Student: How does the starting design, a 70-residue minibinder, sit on its target, an acyl-CoA thioesterase from Alphaproteobacteria?

Target: MQDVAADRQTDRADVTERADLVLPGQANHYGTLFAGQALSLMASAAFTAASRHARHDMVLTGVDTLRLDAPVPVGSLFVTQARLQRRGRSSVTIAVTGICENPRSGHRTQVAQGQFRLVAVDPDGRPQPITDRSSADENP

Starting design: SAEEQIRLIAAFAASRGPDSEIFRLLVSEFFEMHGASEELLEAFVRAVASELGISEEEARRIVEKYLRRS

Co-folded model of the target and the binder:
């Protein structure tokens, strides 16, 4: 068990990760994370990734391709991994993977996936181009 | 918050339609988590109607189809 995480570093350059312990107040009567709570945590991860990429205020405009493949029991970690999937002129699409992690063993199983569409906005809430970094970064 | 979850669930319904098993789960568990008050039901119905571009009567029938499972 000497060579654990060294090979993963370069593959995670644009991944935003957050881990949340599943508490009883977040769980349904089966003792597993409410689906709406999981969706909210994934949306929060998407906002974080979009904001870091664009450095603008962002507004969620859509949720697409949502999958909830397996329950996440109380006492597990729900880990969200968000990455930029697509960039348009004023918009981004963020892919979010939901993971159930056993906090004792560290074993991970993918249990959710979703795509979130966000738009960069000005202080008045109007869409604006993502162009503050470089004039060469344009929507094809 | 309950309001944010309503908006997310309605946005999902708009992209995939309201007949998926995931939509059923989201609706039933929303009301299990937050309670099935008339105020929350009306807010949910309005959001679904707005996102799907349908009448509130049709949206209510869709939402209420799954309400009794919570």

Tutor: Two binder helices make the contacts. On the first, Q5 and L8 meet a target helix, while F12 and S15 reach the strand and loop around target V63. On the second, I22 lies against target L66, L25 and L26 against A35, and E29, E32 and M33 against the loop bearing F34. All structures and outcomes here are model predictions, untested by experiment.

Student: What happens with Q to V at position 5, L to V at position 8 and R to K at position 16?

Tutor: The design ranks far worse, with no reliable placement on the target. Originally, Q5 hydrogen-bonds to target Q37, and L8 nestles among L39, S40, A43 and L60. Valine may be too short for either job, but the changes cannot be separated.

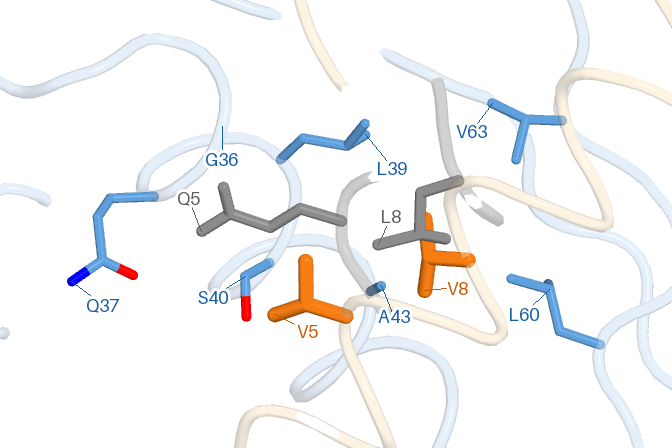
Valine at binder positions 5 and 8 near target Q37, L39 and L60, with old side chains gray, new ones orange and target residues blue. Here and below, any dashes link polar atoms that lie close in one sampled model; only those that persist from model to model count as bonds in the text.

Student: And E to Q at position 32?

Tutor: It comes out behind in the prediction. E32 hydrogen-bonds to target H29, including its backbone, and touches N28 and F34. Glutamine keeps only F34. Since the two are similar in size, this loop probably favors the carboxylate.

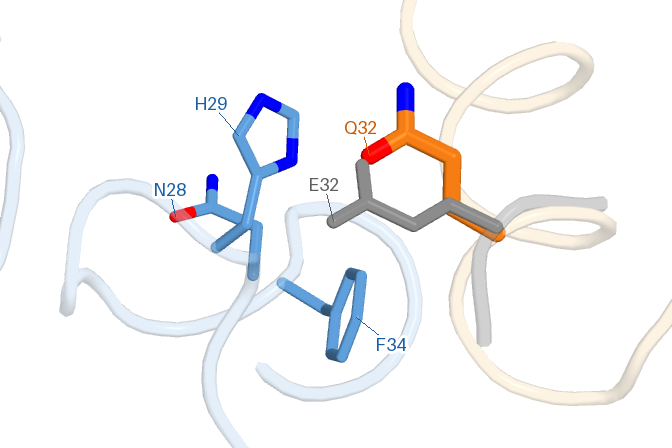
E to Q at position 32, beside target N28, H29 and F34.

Student: What about Q to S at position 5 with S to V at position 15?

Tutor: The design is predicted to bind far worse, and its position becomes uncertain. Valine lacks the hydroxyl that lets S15 bond to target V63's backbone, and serine may fall short of Q37. Either could contribute.

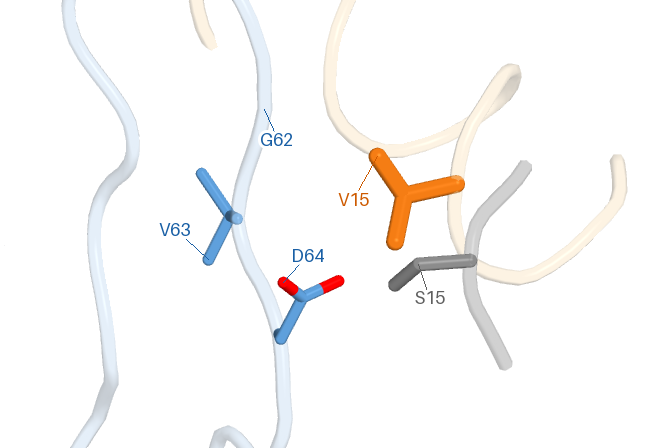
S to V at position 15, beside target G62, V63 and D64.

Student: Q to M at position 5, with E to Q at position 32?

Tutor: That ranks far worse. M5 still touches target G36 but loses the Q37 hydrogen bond. Q32 bonds to H29's side chain, missing its backbone and N28. The drop exceeds that for Q32 alone, so methionine seems to add a cost in this setting.

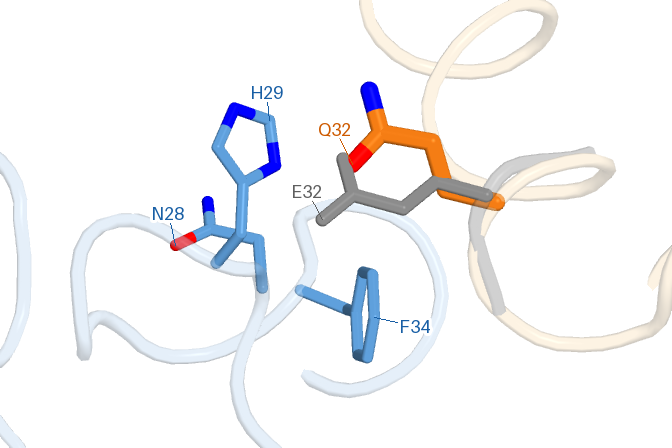
E to Q at position 32, with target N28, H29 and F34.

Student: Q to L at position 5 and S to E at position 15?

Tutor: This is a poorer predicted binder. L5 keeps only target G36. E15 forms a salt bridge with target R117, but gives up the V63 backbone bond and puts negative charge near D64. Binder L8 also loses S40, and F12 loses V63. These costs may outweigh the salt bridge.

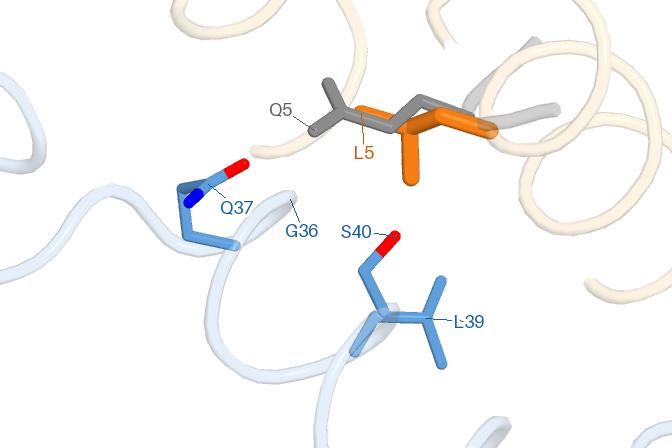
Q to L at position 5, near target G36, Q37, L39 and S40.

Student: Q to D at position 5 and E to G at position 32?

Tutor: The pair falls far behind in the prediction, without a dependable binding pose. Glycine removes the side chain that holds target H29 and can destabilize a helix, while aspartate has less reach toward Q37.

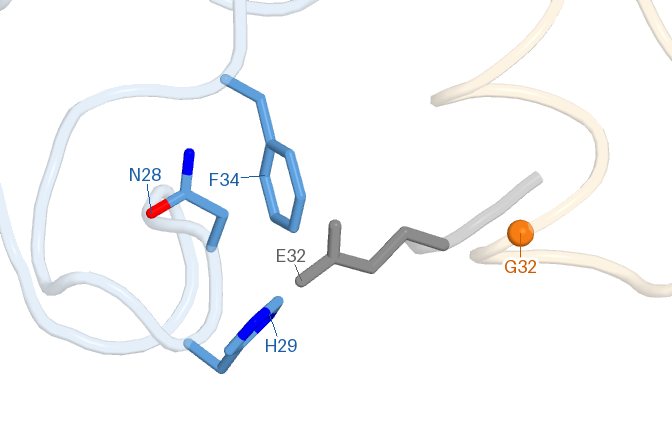
E to G at position 32, facing target N28, H29 and F34.

Student: L to M at position 8, R to Q at position 16 and L to Q at position 26?

Tutor: They rank far worse, leaving the placement unresolved. Both original leucines contact target L39, and L26 also covers A35. A polar glutamine on that greasy patch is a plausible cause, though not an isolated one.

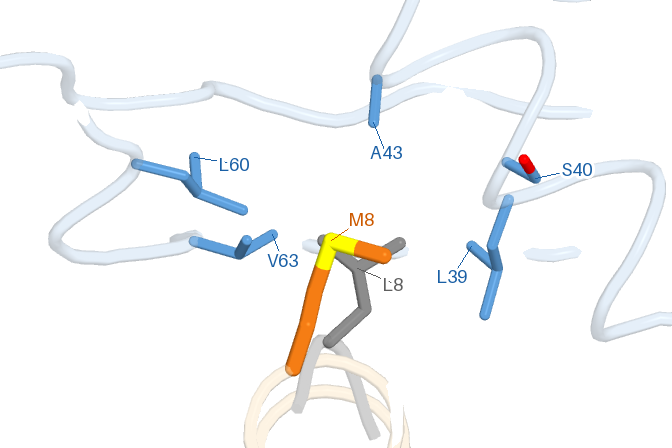
L to M at position 8, among target L39, S40, A43 and L60.

Student: What does A to M at position 11 do?

Tutor: It comes out ahead in the prediction and becomes the best design so far. Alanine only grazes target V63, whereas methionine reaches L60 and T61, probably covering unused surface on the strand. Binder S15 also gains a hydrogen bond to D64's backbone.

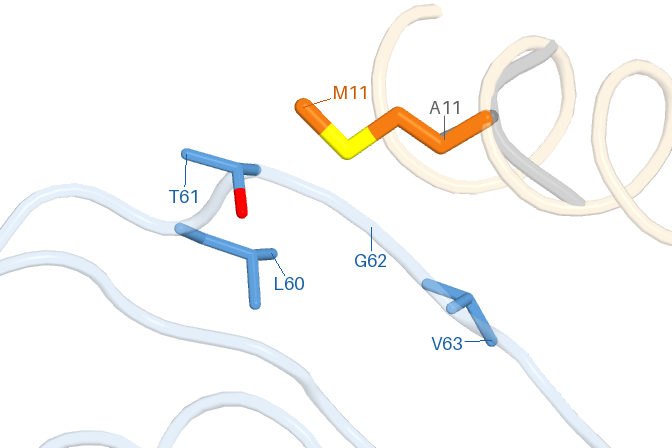
A to M at position 11, along target L60 through V63.

Student: From there, M to V at position 11, E to L at position 32 and M to W at position 33?

Tutor: The design ranks worse. V11 still lies along the strand, and W33 extends beyond target F34 to the target's G25, Q26 and Q37. But L32 makes no lasting contact, and S15 loses its D64 bond. The added surface apparently cannot replace those polar contacts.

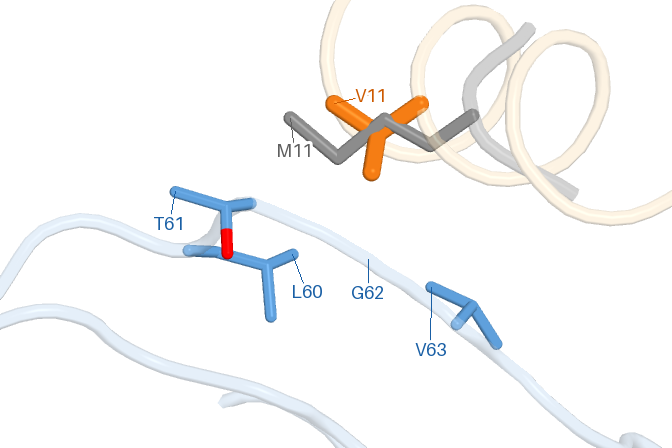
M to V at position 11, beside target L60 through V63.

Student: Q to L at position 5 with M to R at position 11?

Tutor: Predicted binding is worse. R11 keeps target L60 and T61 and adds a hydrogen bond to L60's backbone, while L5 loses the Q37 bond. Partly burying arginine's charge may be costly, but either change could be responsible.

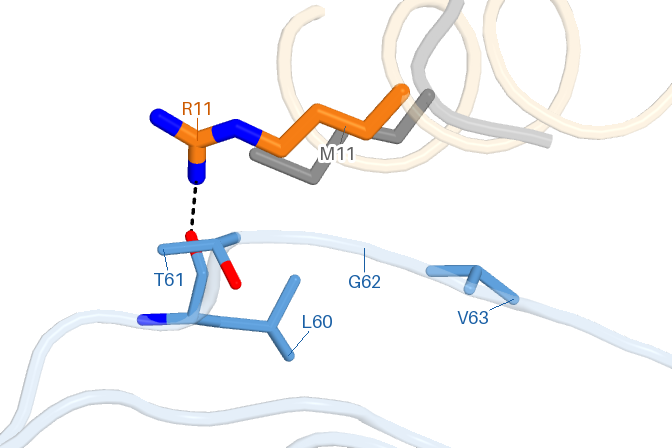
M to R at position 11, against target L60 and T61.

Student: I to F at position 22?

Tutor: It is a poorer predicted binder. The ring keeps target L66 and trades R67 for L68, while binder F12 loses V63. Its bulk may disturb the neighboring packing.

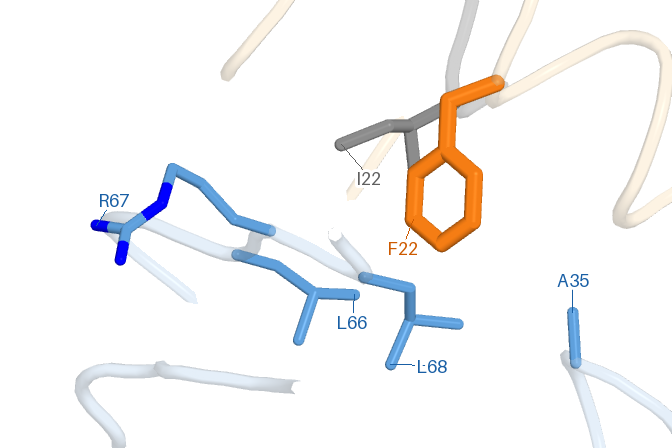
I to F at position 22, near target L66, R67 and L68.

Student: L to Q at position 8, F to S at position 12 and R to H at position 16?

Tutor: This ranks far worse, and no convincing pose emerges. L8 and F12 cover a hydrophobic stretch including target L39, L60, V63 and L66. Making both polar probably removes much of the reward for burying it.

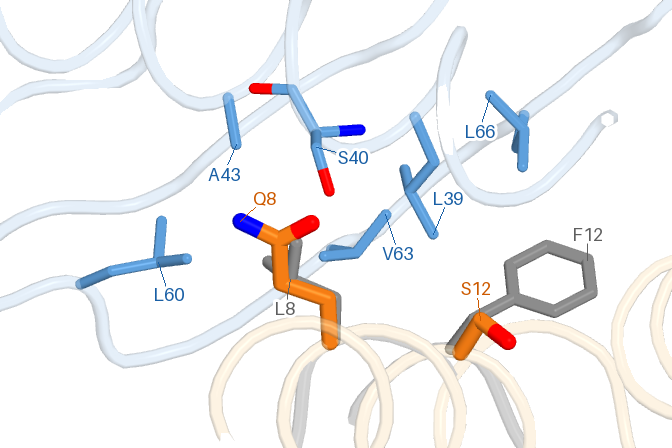
L to Q at position 8 and F to S at position 12, overlaid on the earlier pose near target L39, L60, V63 and L66.

Student: L to Y at position 26, E to L at position 29 and E to K at position 32?

Tutor: The design lands far behind in the prediction, with no trustworthy placement. Leucine cannot make E29's hydrogen bonds to target N28 and the A35 backbone. Lysine reverses the charge beside H29, and tyrosine may crowd A35 and L39.

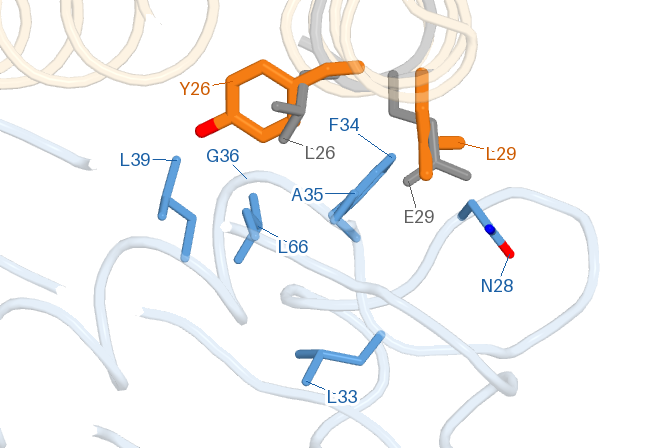
L to Y at position 26 and E to L at position 29, overlaid on the earlier pose near target N28, F34, A35 and L39.

Student: L to F at position 8, F to T at position 12 and R to Q at position 16?

Tutor: It ranks about the same, so the best design so far stays. F8 keeps leucine's contacts. T12 holds target V63 but loses L66, while Q16, replacing an arginine that only brushes D64, touches T65 and bonds to L66's backbone. Gains and losses may cancel.

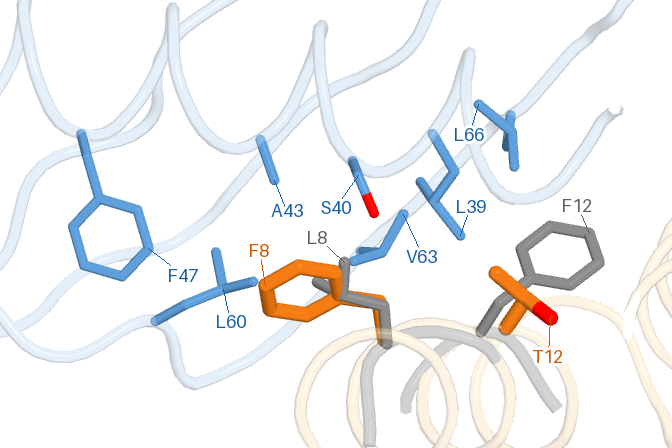
L to F at position 8 and F to T at position 12, near target L39, L60, V63 and L66.

Student: Q to M at position 5, F to I at position 12 and I to L at position 22?

Tutor: This is a better predicted binder, and all three changes carry forward. M5 keeps target G36 without the Q37 bond, I12 keeps V63 and L66, and L22 trades R67 for L68. Binder M11 gains V63 and R16 bonds to L66's backbone, though S15 loses its D64 bond. The aliphatic side chains may fit together better, but none earns the credit alone.

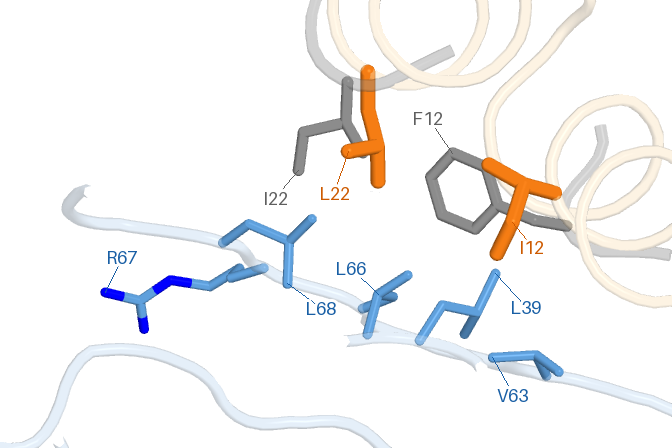
F to I at position 12 and I to L at position 22, around target V63, L66 and L68.

Student: I to R at position 9?

Tutor: It ranks worse. Isoleucine merely skims target L39, and arginine skims G36, but nearby contacts shift. Despite some gains, binder M5 loses G36, L8 loses S40 and E29 loses its N28 bond, suggesting an indirect effect.

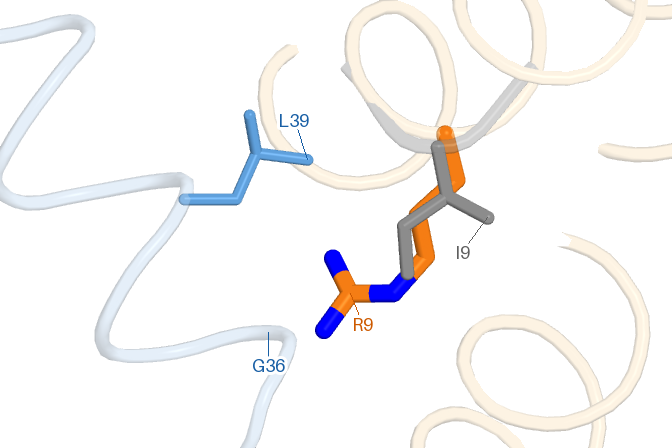
I to R at position 9, near target G36 and L39.

Student: M to Q at position 33?

Tutor: The design is predicted to bind worse. Both residues touch target F34, but a polar amide probably suits that ring less well. Binder E29 shifts toward A35 and G36, both E29 and E32 lose N28, and L26 loses L39.

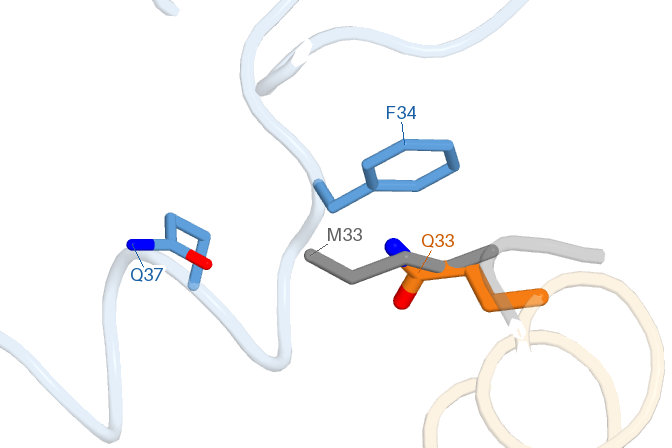
M to Q at position 33, beside target F34 and Q37.

Student: R to Q at position 16 and L to Q at position 25?

Tutor: The pair comes out ahead in the prediction and is kept. Q16 preserves the bond to target L66's backbone, and Q25 touches A35 as leucine does. These unchanged contacts do not explain the gain.

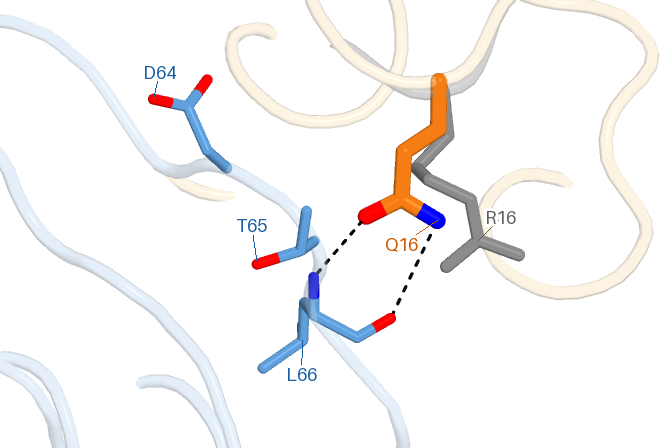
R to Q at position 16, beside target D64, T65 and L66.

Student: Which design is best overall?

Tutor: That last one, which ranks far better than the start and has a confidently predicted interface. It carries M5, M11, I12, Q16, L22 and Q25.

Final design: SAEEMIRLIAMIAASQGPDSELFRQLVSEFFEMHGASEELLEAFVRAVASELGISEEEARRIVEKYLRRS

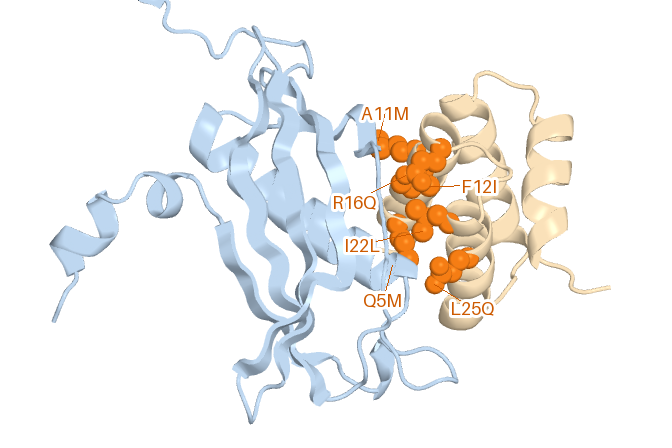
The final complex, with the target pale blue, the binder pale orange and side chains that differ from the start as orange spheres.

Student: So what does this target want from a binder?

Tutor: The predictions favor hydrophobic packing edged with hydrogen bonds. Binder L8 and L26 cover target L39, M11 lies along the strand from L60 to V63, I12 and L22 meet L66, and M33 rests on F34. For the polar contacts, they favor glutamates at positions 29 and 32 facing target N28 and H29, serine at 15 for V63's backbone, and a donor such as glutamine at 16 for L66's backbone. Methionine at 5 and glutamine at 25 are supported only alongside their companion changes.

Single changes argue against arginine at 9, phenylalanine at 22, and glutamine at 32 or 33. Combined changes suggest, less firmly, avoiding polar residues at 8 and 26, negative charge at 15 beside target D64, and loss of the glutamate at 29.